# Side-chain swaps in an antibody Fv against a LigA domain protein

The target is an extradiol ring-cleavage dioxygenase LigAB LigA subunit domain-containing protein from Alphaproteobacteria.

Target sequence: MSVHAIELALYDITTKTSVRKRFVAEPTEVLERYGLSRDEQEMIGGMNVSSMLDVGVSPMLTFGLWMCVRGPQELPEYLNAISGCLREAV

Starting Fv, numbered sequentially along each chain: VH: EVQLVESGGGLVQPGGSLRLSCAASGFDLSKYSMHWVRQAPGKGLEWVAYIVASLRNTYYADSVKGRFTISADTSKNTAYLQMNSLRAEDTAVYYCARVSVSDEDDSVFLAYWGQGTLVTVSS VL: DIQMTQSPSSLSASVGDRVTITCRASQSIGDDLAWYQQKPGKAPKLLIYSASTLQSGVPSRFSGSRSGTDFTLTISSLQPEDFATYYCQQSDDQGIFTFGQGTKVEIK

This is the structural model for those sequences.
Amino acid sequence: MSVHAIELALYDITTKTSVRKRFVAEPTEVLERYGLSRDEQEMIGGMNVSSMLDVGVSPMLTFGLWMCVRGPQELPEYLNAISGCLREAV
Amino acid sequence: EVQLVESGGGLVQPGGSLRLSCAASGFDLSKYSMHWVRQAPGKGLEWVAYIVASLRNTYYADSVKGRFTISADTSKNTAYLQMNSLRAEDTAVYYCARVSVSDEDDSVFLAYWGQGTLVTVSS
Amino acid sequence: DIQMTQSPSSLSASVGDRVTITCRASQSIGDDLAWYQQKPGKAPKLLIYSASTLQSGVPSRFSGSRSGTDFTLTISSLQPEDFATYYCQQSDDQGIFTFGQGTKVEIK
């Protein structure tokens, strides 16, 4: 498991327009450029923000990924997806 | 070699429904954005919707939001367009297309198209 | 929302003529523009991507260029097989596509 590699991928997707455009067009090609295991690639490619939070990924990056890819209209789904992780943060 | 084959077009009354299929071969559909583009008789191209199955990411043109649903069955390497509450203005040839991305500058375009399937919405 | 304004809507030209088609974006899109050719009863065919890069198998008489938000498709010497409708297309950073309204090229 490499939290650094996950966070680097998320940072690039959220901050670099060219990476984001390719990610939403052919996500597998983008993710293969990072030192990610298959499980980590499936986690990002499936937009599984709760699993990313469980392994220690920054909430700012999981939120950024969701807002850039799904958009603000999908915020309720994001909040529902992470609700278990928020309880554990108490 | 990449191939895309649309099916499911036909004649339907206003308010009716149709499901279009786009059968893909030569690539793994789940790894690419798949698009529907339509063309009304004598008119230009209109983008309709896309799906990236692996991301569960879908977008729709405003003209079809709430009426059309794009989906994919990755085990069959097939994308679908469920069209509900059809109107006369939905009459068109419907094309499916697969995205391509330039390795040089990440520009995004459609290099692979099916031959289209005709949907006619008429009383 | 990015609007693509394509001109002219139609034109007539003779074999051998130089033909120019213009597409204007309502805001900056860099070089992220493609050109397509469509013949009656057929699916669109990609000609040019990245504003100026010729797709494999497309004749060299086709070329594309950009000046700011203005994009040009040029056919240097029109051939009978170039009778078709031409479309420009862009995509945004969420993967949404917009097409120009098309230019019909008719051979005199």
């Amino acid at each position: 498991m490499s939290v650094h590699a996950i966070e680097l991928a998320l940072y690039d997707i959220t901050t670099k327009t060219s990476v984001r455009k390719r990610f939403v067009a052919e996500p597998t090609e983008v993710l293969e450029r990072y030192g990610l295991s298959r499980d980590e690639q499936e986690m990002i490619g499936g937009m599984n923000v709760s699993s990313m939070l469980d392994v220690g990924v920054s909430p700012m990056l999981t939120f950024g990924l969701w807002m850039c890819v799904r958009g603000p209209q999908e915020l309720p789904e994001y909040l529902n997806a992470i609700s278990g992780c928020l309880r554990e943060a108490v | 070699e990449v191939q895309l084959v649309e099916s499911g077009g036909g004649l339907v009354q206003p308010g009716g429904s149709l499901r279009l299929s786009c059968a893909a071969s030569g690539f793994d559909l789940s790894k690419y954005s798949m698009h529907w583009v339509r063309q009304a008789p004598g008119k230009g191209l209109e983008w309709v919707a896309y799906i990236v199955a692996s991301l569960r990411n879908t977008y729709y043109a405003d003209s079809v939001k709430g009426r059309f649903t794009i989906s994919a069955d990755t085990s069959k390497n097939t994308a679908y367009l469920q069209m509900n509450s059809l109107r006369a203005e939905d009459t068109a040839v419907y094309y499916c297309a697969r995205v391509s991305v330039s390795d040089e500058d990440d520009s995004v375009f459609l290099a692979y198209w099916g031959q289209g399937t005709l949907v006619t919405v008429s009383s | 929302d990015i609007q693509m304004t394509q001109s002219p809507s139609s034109l007539s030209a003779s074999v051998g003529d130089r033909v120019t088609i213009t597409c204007r974006a309502s805001q900056s899109i860099g070089d992220d523009l493609a050109w397509y050719q469509q013949k009656p009863g057929k699916a669109p065919k990609l000609l040019i991507y990245s504003a100026s890069t010729l797709q494999s198998g497309v004749p060299s008489r086709f070329s594309g260029s950009r000046s700011g938000t203005d994009f040009t498709l040029t056919i240097s010497s029109l051939q009978p097989e170039d009778f078709a409708t031409y479309y420009c297309q862009q995509s945004d950073d969420q993967g949404i596509f917009t097409f120009g309204q098309g230019t019909k090229v008719e051979i005199k």

All structures and effects on binding are computed predictions, not measurements.

(1) The first variant combines heavy-chain Val52→Thr with light-chain Gln94→Lys. In the starting design, the first incumbent, Val52 rests against target Pro27, while Gln94 grazes target Val24, Cys68, Val69 and Gly71. Modeling suggests that the pair greatly loosens binding. No reliable binding arrangement emerges; either the hydroxyl at a nonpolar contact or the added charge could be responsible.

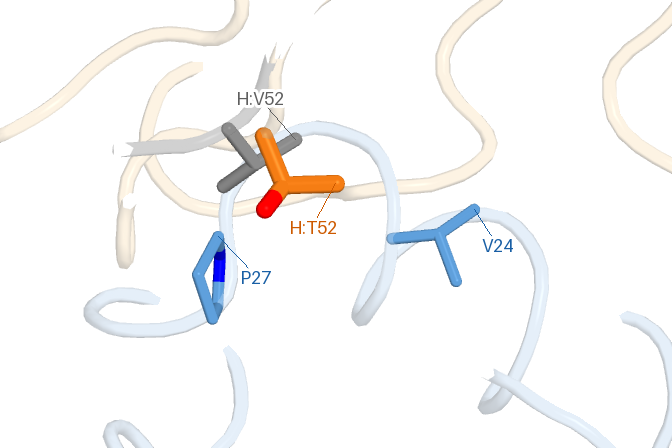
Heavy-chain Val52→Thr overlaid on the incumbent's pose, with the old side chain gray, the new one orange, and target Val24 and Pro27 blue. Here and below, any dashes link polar atoms that lie close in one sampled model; the description keeps to bonds found in a majority of the models.

(2) Heavy-chain Ser54→Asp replaces a serine that only brushes target Pro27, Gly45 and Gly46. The variant is predicted to engage the target about as tightly as the incumbent. Aspartate still skims the glycines, which offer its charge no partner, and heavy-chain Lys31 leaves target Thr28 at little apparent cost.

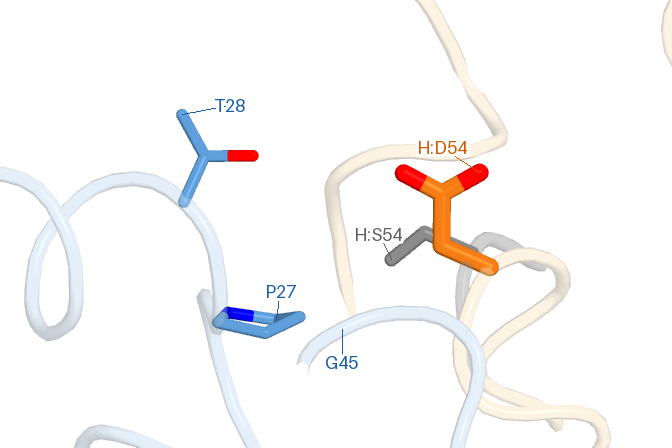
Heavy-chain Ser54→Asp beside target Pro27, Thr28 and Gly45.

(3) Heavy-chain Leu55→Arg accompanies light-chain Asp93→Pro. Leu55 nestles among target Phe23, Pro27, Gly45 and Met47, with a backbone hydrogen bond to Gly45; Asp93 forms a salt bridge with target Arg20 and contacts target Lys21. Engineered into the incumbent, the swaps sharply weaken predicted binding. The new contacts cannot be assigned with confidence. A charge in a nonpolar patch and a proline constraining the loop are both plausible causes.

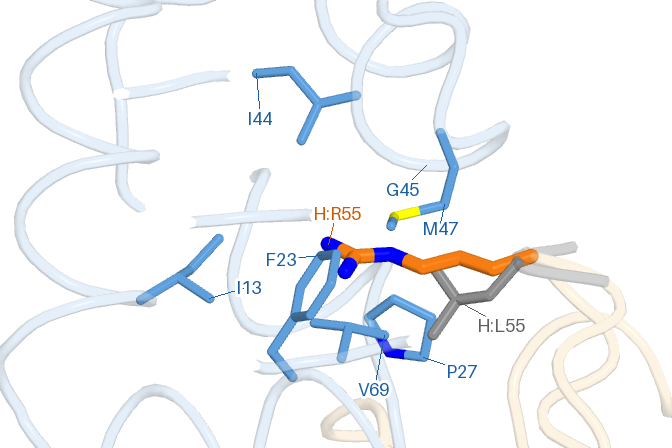
Heavy-chain Leu55→Arg overlaid on the incumbent's pose, near target Phe23, Pro27, Gly45 and Met47.

(4) Heavy-chain Val108→Asp alters a CDR-H3 residue lying against target Lys21. Compared with the incumbent, its computed binding is judged far worse, and no dependable pose results. Although aspartate could pair with lysine, the valine probably covers the lysine's hydrocarbon stem, where a carboxylate would be costly to bury.

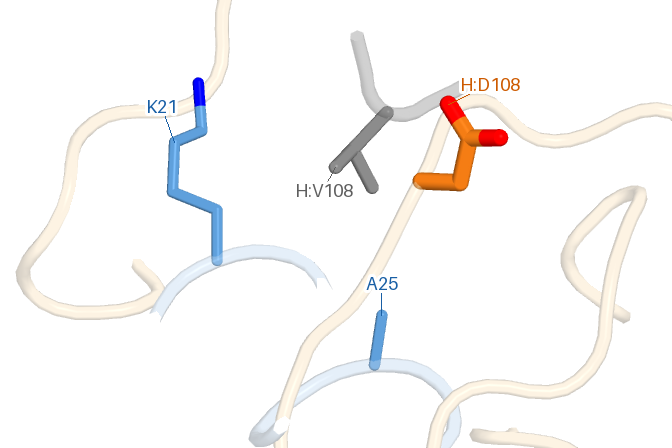
Heavy-chain Val108→Asp overlaid on the incumbent's pose, near target Lys21 and Ala25.

(5) Light-chain Asp92→Phe changes a CDR-L3 residue in marginal contact with target Lys21. The modeled complex suggests looser binding than the incumbent's. Phenylalanine finds no stable partner and the pose shifts. Heavy-chain Ser54 and Tyr59 gain contacts, but heavy-chain Leu55 loses target Phe23 and its bond to target Gly45, so the cost may be indirect.

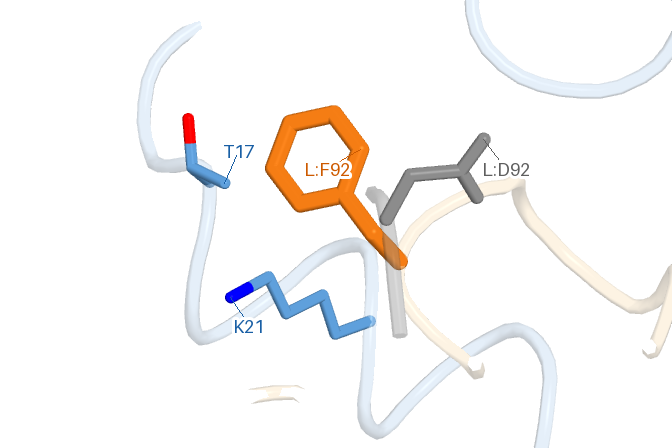
Light-chain Asp92→Phe beside target Thr17 and Lys21.

(6) Heavy-chain Leu55→Met and light-chain Asp93→Tyr replace the leucine in the target's Phe23 patch and the aspartate paired with target Arg20. This variant is expected to engage the target less tightly than the incumbent. Methionine keeps the leucine's packing partners but not its backbone bond, while tyrosine only grazes target Arg20 and Cys68. The ring may fit poorly, though the two effects cannot be separated.

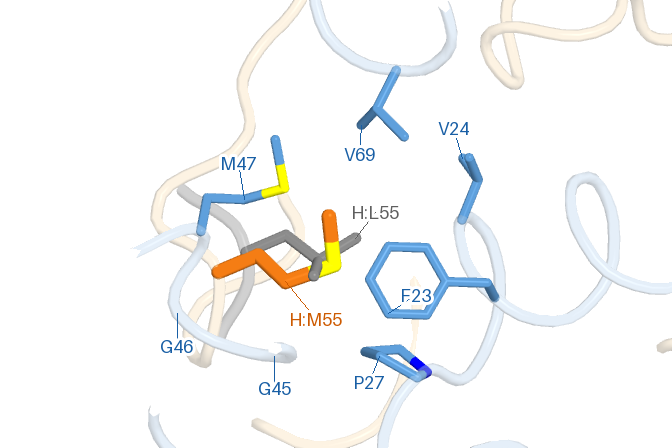
Heavy-chain Leu55→Met among target Phe23, Pro27, Gly45 and Met47.

(7) Heavy-chain Leu55→Gln, in the same patch, is paired with heavy-chain Ser102→Ala, where the backbone hydrogen-bonds to target Arg22. Introduced into the incumbent, the swaps roughly preserve predicted binding. Glutamine lies against target Phe23, Pro27 and Met47 and bonds to the Phe23 backbone, perhaps offsetting the lost Gly45 contacts. Alanine retains the Arg22 bond, and heavy-chain Asp106 gains a salt bridge to target Arg33.

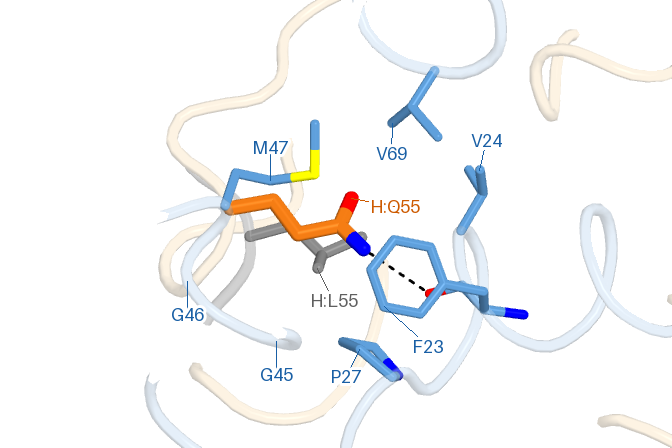
Heavy-chain Leu55→Gln among target Phe23, Pro27, Gly45 and Met47.

(8) Heavy-chain Ser54→Leu enlarges the CDR-H2 serine that skims target Pro27, Gly45 and Gly46. Its computed binding is judged better, and the variant becomes the incumbent. Leucine settles against target Gly45. Glycine leaves its backbone accessible, and a longer nonpolar side chain probably covers surface that serine hardly reaches.

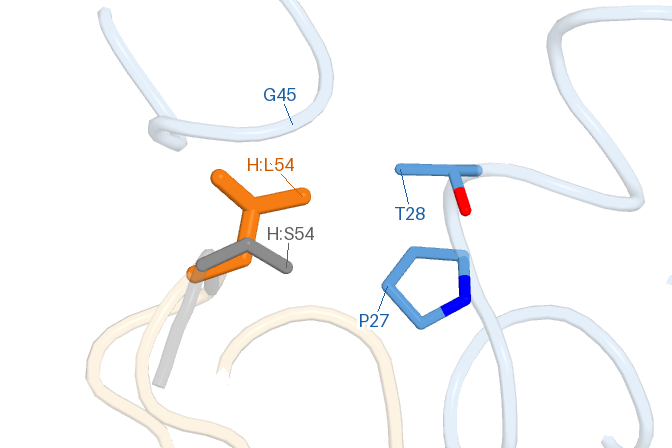
Heavy-chain Ser54→Leu beside target Pro27, Thr28 and Gly45.

(9) Heavy-chain Asp106→Glu lengthens a residue that contacts target Ser18 and forms a salt bridge with target Arg22. The modeled complex suggests essentially no change in binding from the incumbent. Glutamate lies against both residues without the salt bridge, so the added packing may compensate for its loss.

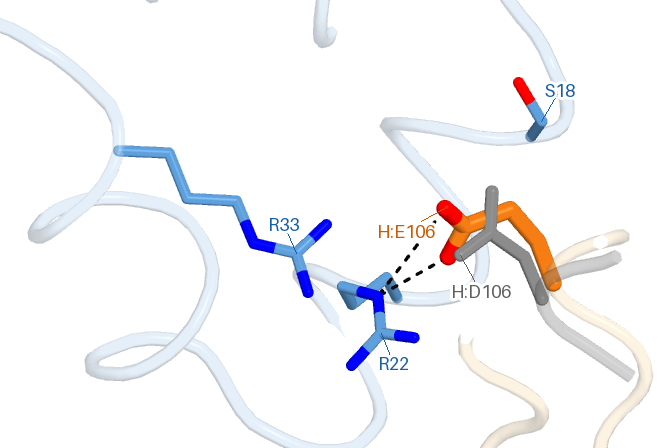
Heavy-chain Asp106→Glu near target Ser18, Arg22 and Arg33.

(10) Heavy-chain Ser33→Val alters a CDR-H1 residue that sits against target Ala25, their backbones joined by a hydrogen bond. The variant is predicted to hold the target far less tightly than the incumbent. It cannot be placed reliably, possibly because a branched side chain crowds this close backbone approach.

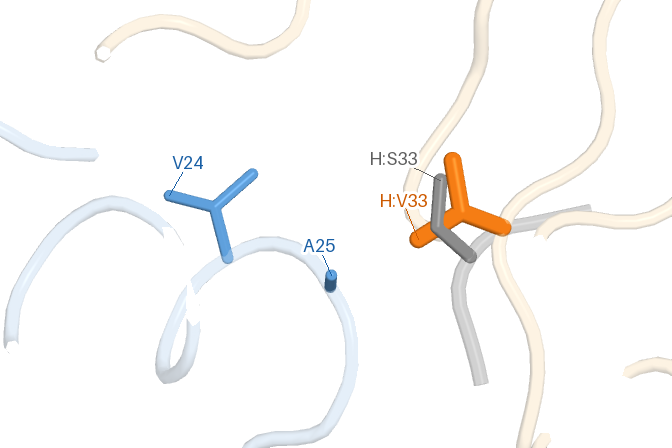
Heavy-chain Ser33→Val with target Val24 and Ala25.

(11) Heavy-chain Leu55→Phe comes with heavy-chain Val101→Ser. In the incumbent, Leu55 occupies the target's Phe23 patch and makes a backbone hydrogen bond to target Arg70, while Val101 leans on target Arg22 and Glu26. Together the swaps loosen modeled binding. Serine hydrogen-bonds to both of the valine's partners, but phenylalanine trades target Phe23 and Met47 for Thr28 and Gly46, and heavy-chain Arg56 and Asn57 lose contacts. The ring may be too large for the patch, though neither swap is tested alone.

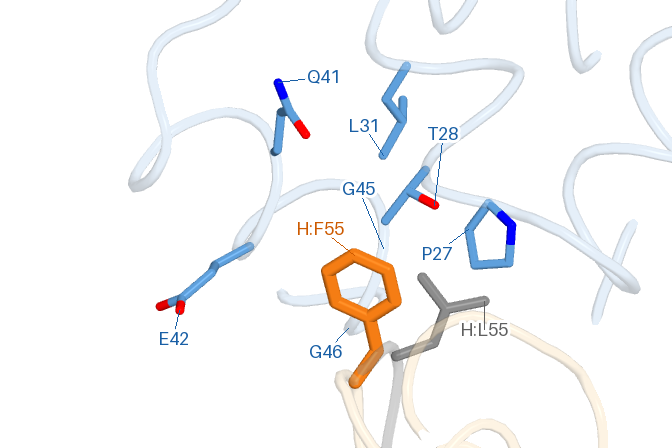
Heavy-chain Leu55→Phe near target Pro27, Thr28, Gly45 and Gly46, with the incumbent overlaid on the variant's pose.

(12) Heavy-chain Ser102→Asp places an acid at the residue whose backbone bonds to target Arg22. Its computed binding is judged about equivalent to the incumbent's. The bond persists and no salt bridge appears, suggesting that this side chain matters little.

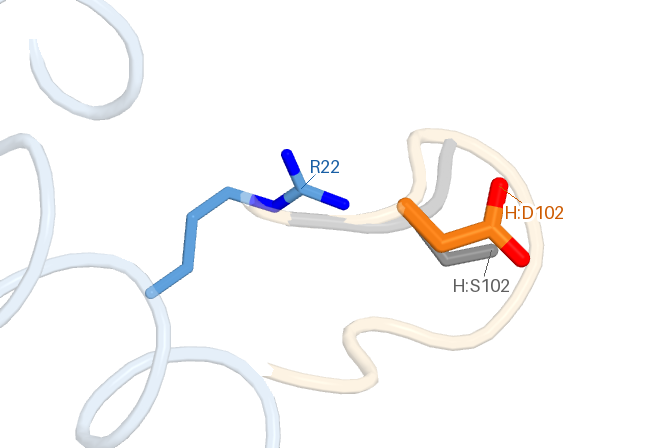
Heavy-chain Ser102→Asp beside target Arg22.

(13) Heavy-chain Ser33→Phe puts an aromatic ring on the residue paired with target Ala25. Modeling suggests much looser binding than the incumbent's, with no trustworthy pose. As with valine, the likely difficulty is a lack of room.

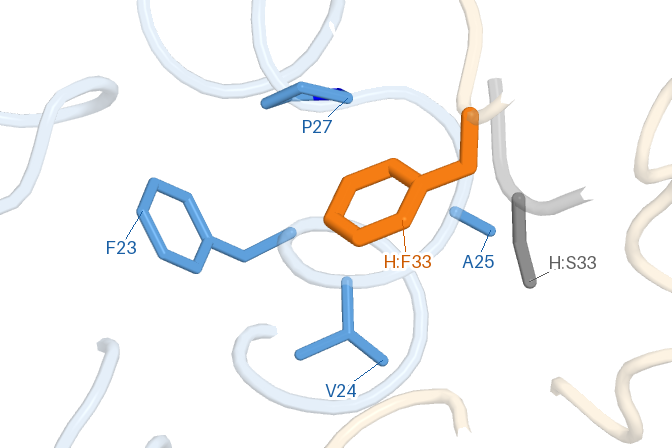
Heavy-chain Ser33→Phe with target Phe23, Val24, Ala25 and Pro27.

(14) Heavy-chain Ser102→Ala and light-chain Asp93→Ser alter, respectively, the backbone partner of target Arg22 and the salt-bridge partner of target Arg20. The variant is expected to bind about as tightly as the incumbent. Alanine keeps the backbone bond, while the new serine only brushes target Thr17, Arg20, Lys21 and Val24. The Arg20 salt bridge therefore appears dispensable.

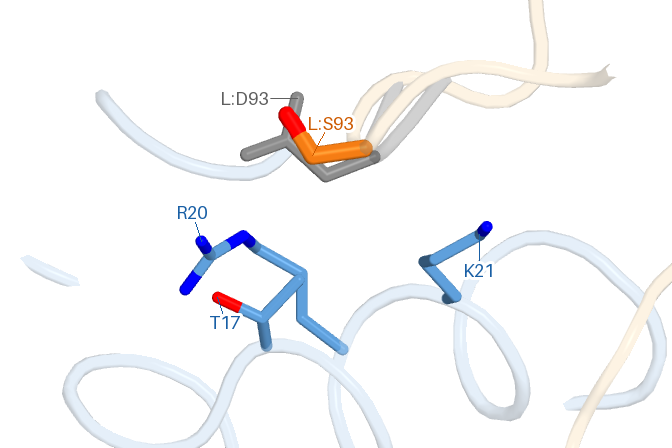
Light-chain Asp93→Ser near target Thr17, Arg20 and Lys21.

(15) Heavy-chain Tyr50→Trp changes a CDR-H2 residue that lightly touches target Val24. Built into the incumbent, the swap greatly weakens predicted binding. Tryptophan makes no consistent target contact, and heavy-chain Arg56 loses its bond to the backbone of target Gly46. The larger ring may disturb the loop, but these contacts do not explain so large a loss.

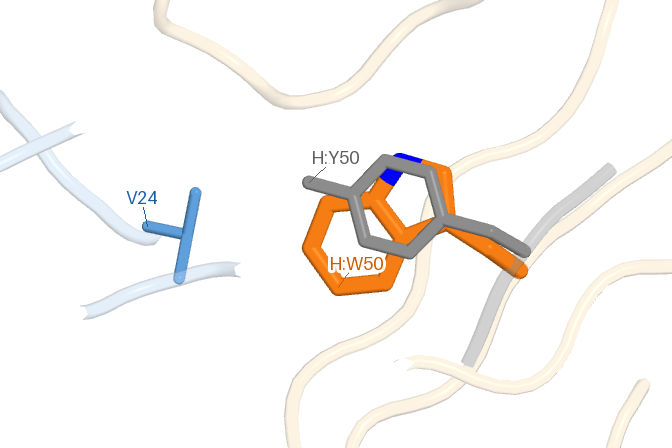
Heavy-chain Tyr50→Trp beside target Val24.

(16) Heavy-chain Ser33→Ala and Asn57→Val change the residues lying against target Ala25 and Val69, respectively. The variant's computed binding is judged better, and it becomes the incumbent. Both contacts persist, as does the Ala25 backbone bond. Heavy-chain Tyr50 and Val52 now press on target Val24, and heavy-chain Arg56 on target Arg70, while heavy-chain Arg56 and Tyr59 give up hydrogen bonds. Closer nonpolar packing may explain the gain, which cannot be assigned to either swap alone.

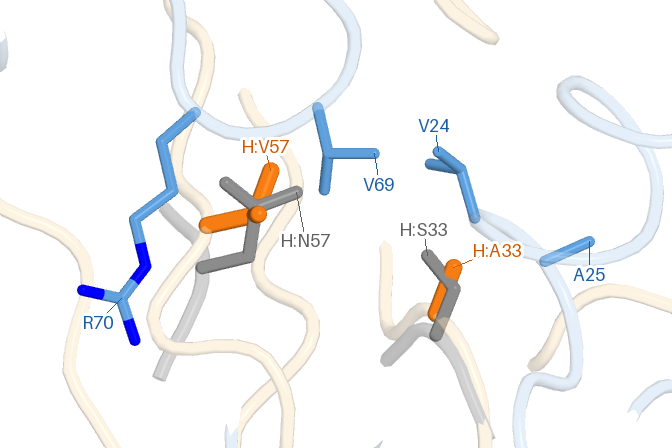
Heavy-chain Ser33→Ala and Asn57→Val with target Val24, Ala25, Val69 and Arg70.

(17) Heavy-chain Tyr50→Arg replaces the ring that now rests on target Val24. The modeled complex suggests looser binding than the incumbent's. Arginine hydrogen-bonds to the Val24 backbone, but neither it nor heavy-chain Val52 maintains the packing there. The polar bond apparently does not repay the lost nonpolar contact.

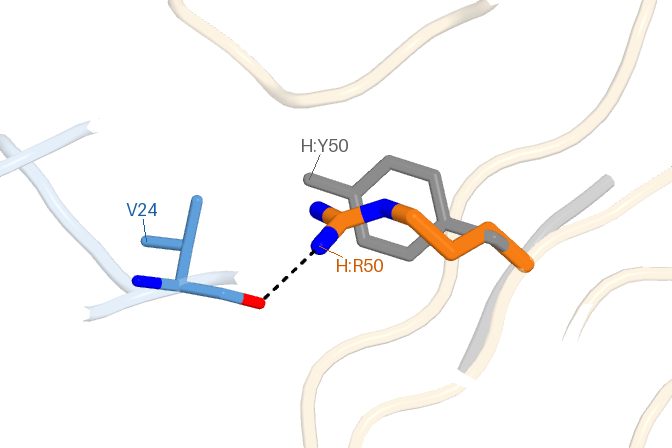
Heavy-chain Tyr50→Arg beside target Val24.

(18) Light-chain Asp93→Trp and Gln94→Phe replace an aspartate now lying against target Thr17 and a glutamine grazing target Val24. The variant is predicted to engage the target less tightly than the incumbent. Tryptophan contacts target Thr17 and Arg20, while phenylalanine still only skims Val24. These contacts leave the loss unexplained, although the added bulk may strain CDR-L3.

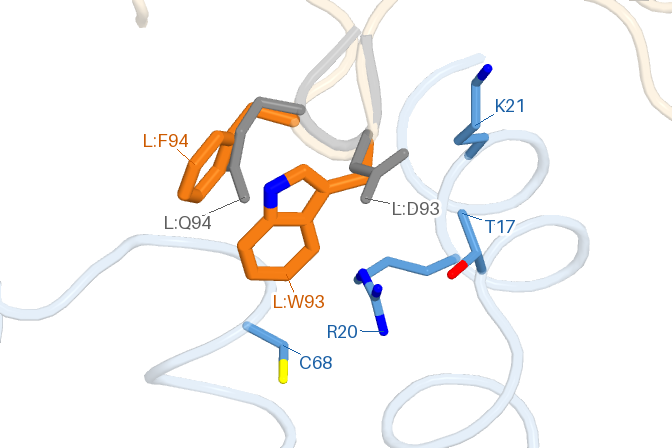
Light-chain Asp93→Trp and Gln94→Phe near target Thr17, Arg20, Lys21 and Cys68.

The best design overall is variant 16, which carries heavy-chain Ser33→Ala, Ser54→Leu and Asn57→Val and is predicted to bind better than the starting Fv.

Final sequence: VH: EVQLVESGGGLVQPGGSLRLSCAASGFDLSKYAMHWVRQAPGKGLEWVAYIVALLRVTYYADSVKGRFTISADTSKNTAYLQMNSLRAEDTAVYYCARVSVSDEDDSVFLAYWGQGTLVTVSS VL: DIQMTQSPSSLSASVGDRVTITCRASQSIGDDLAWYQQKPGKAPKLLIYSASTLQSGVPSRFSGSRSGTDFTLTISSLQPEDFATYYCQQSDDQGIFTFGQGTKVEIK

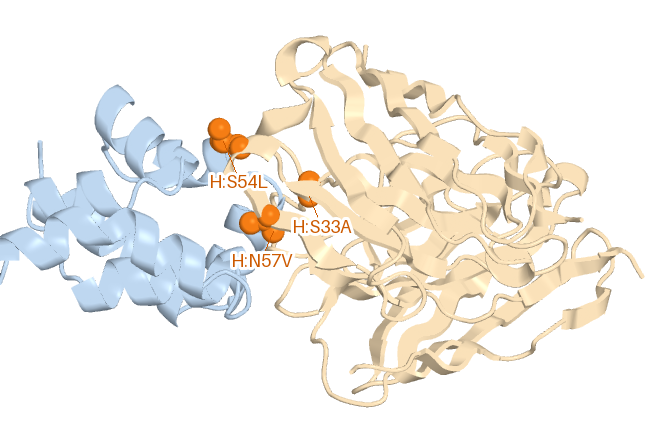
The final complex, with the target pale blue, the binder pale orange, and the side chains that differ from the start as orange spheres.

The predictions favor a binder with a largely nonpolar CDR-H2 face. Heavy-chain Tyr50 and Val52 cover target Val24, heavy-chain Leu54 covers target Pro27 and Gly45, and heavy-chain Val57 meets target Val69. Heavy-chain Leu55 fills the patch around target Phe23 and Met47, where glutamine also appears acceptable. Heavy-chain position 33 is best kept small, as alanine or serine, with its backbone bonded to target Ala25.

Along the target's basic stretch, the favored arrangement holds Lys21 with nonpolar heavy-chain Val108, a salt bridge from light-chain Asp32 and hydrogen bonding from light-chain Ser91. Target Arg22 meets heavy-chain Val101, either acid at heavy-chain 106, and the backbone of heavy-chain 102, where serine, alanine and aspartate all serve.

The predictions disfavor larger residues at heavy-chain 33, aspartate at heavy-chain 108, tryptophan or arginine at heavy-chain 50, and phenylalanine at light-chain 92. Arginine or phenylalanine at heavy-chain 55 and aromatic residues at light-chain 93 and 94 also look unfavorable, although that evidence comes only from paired swaps.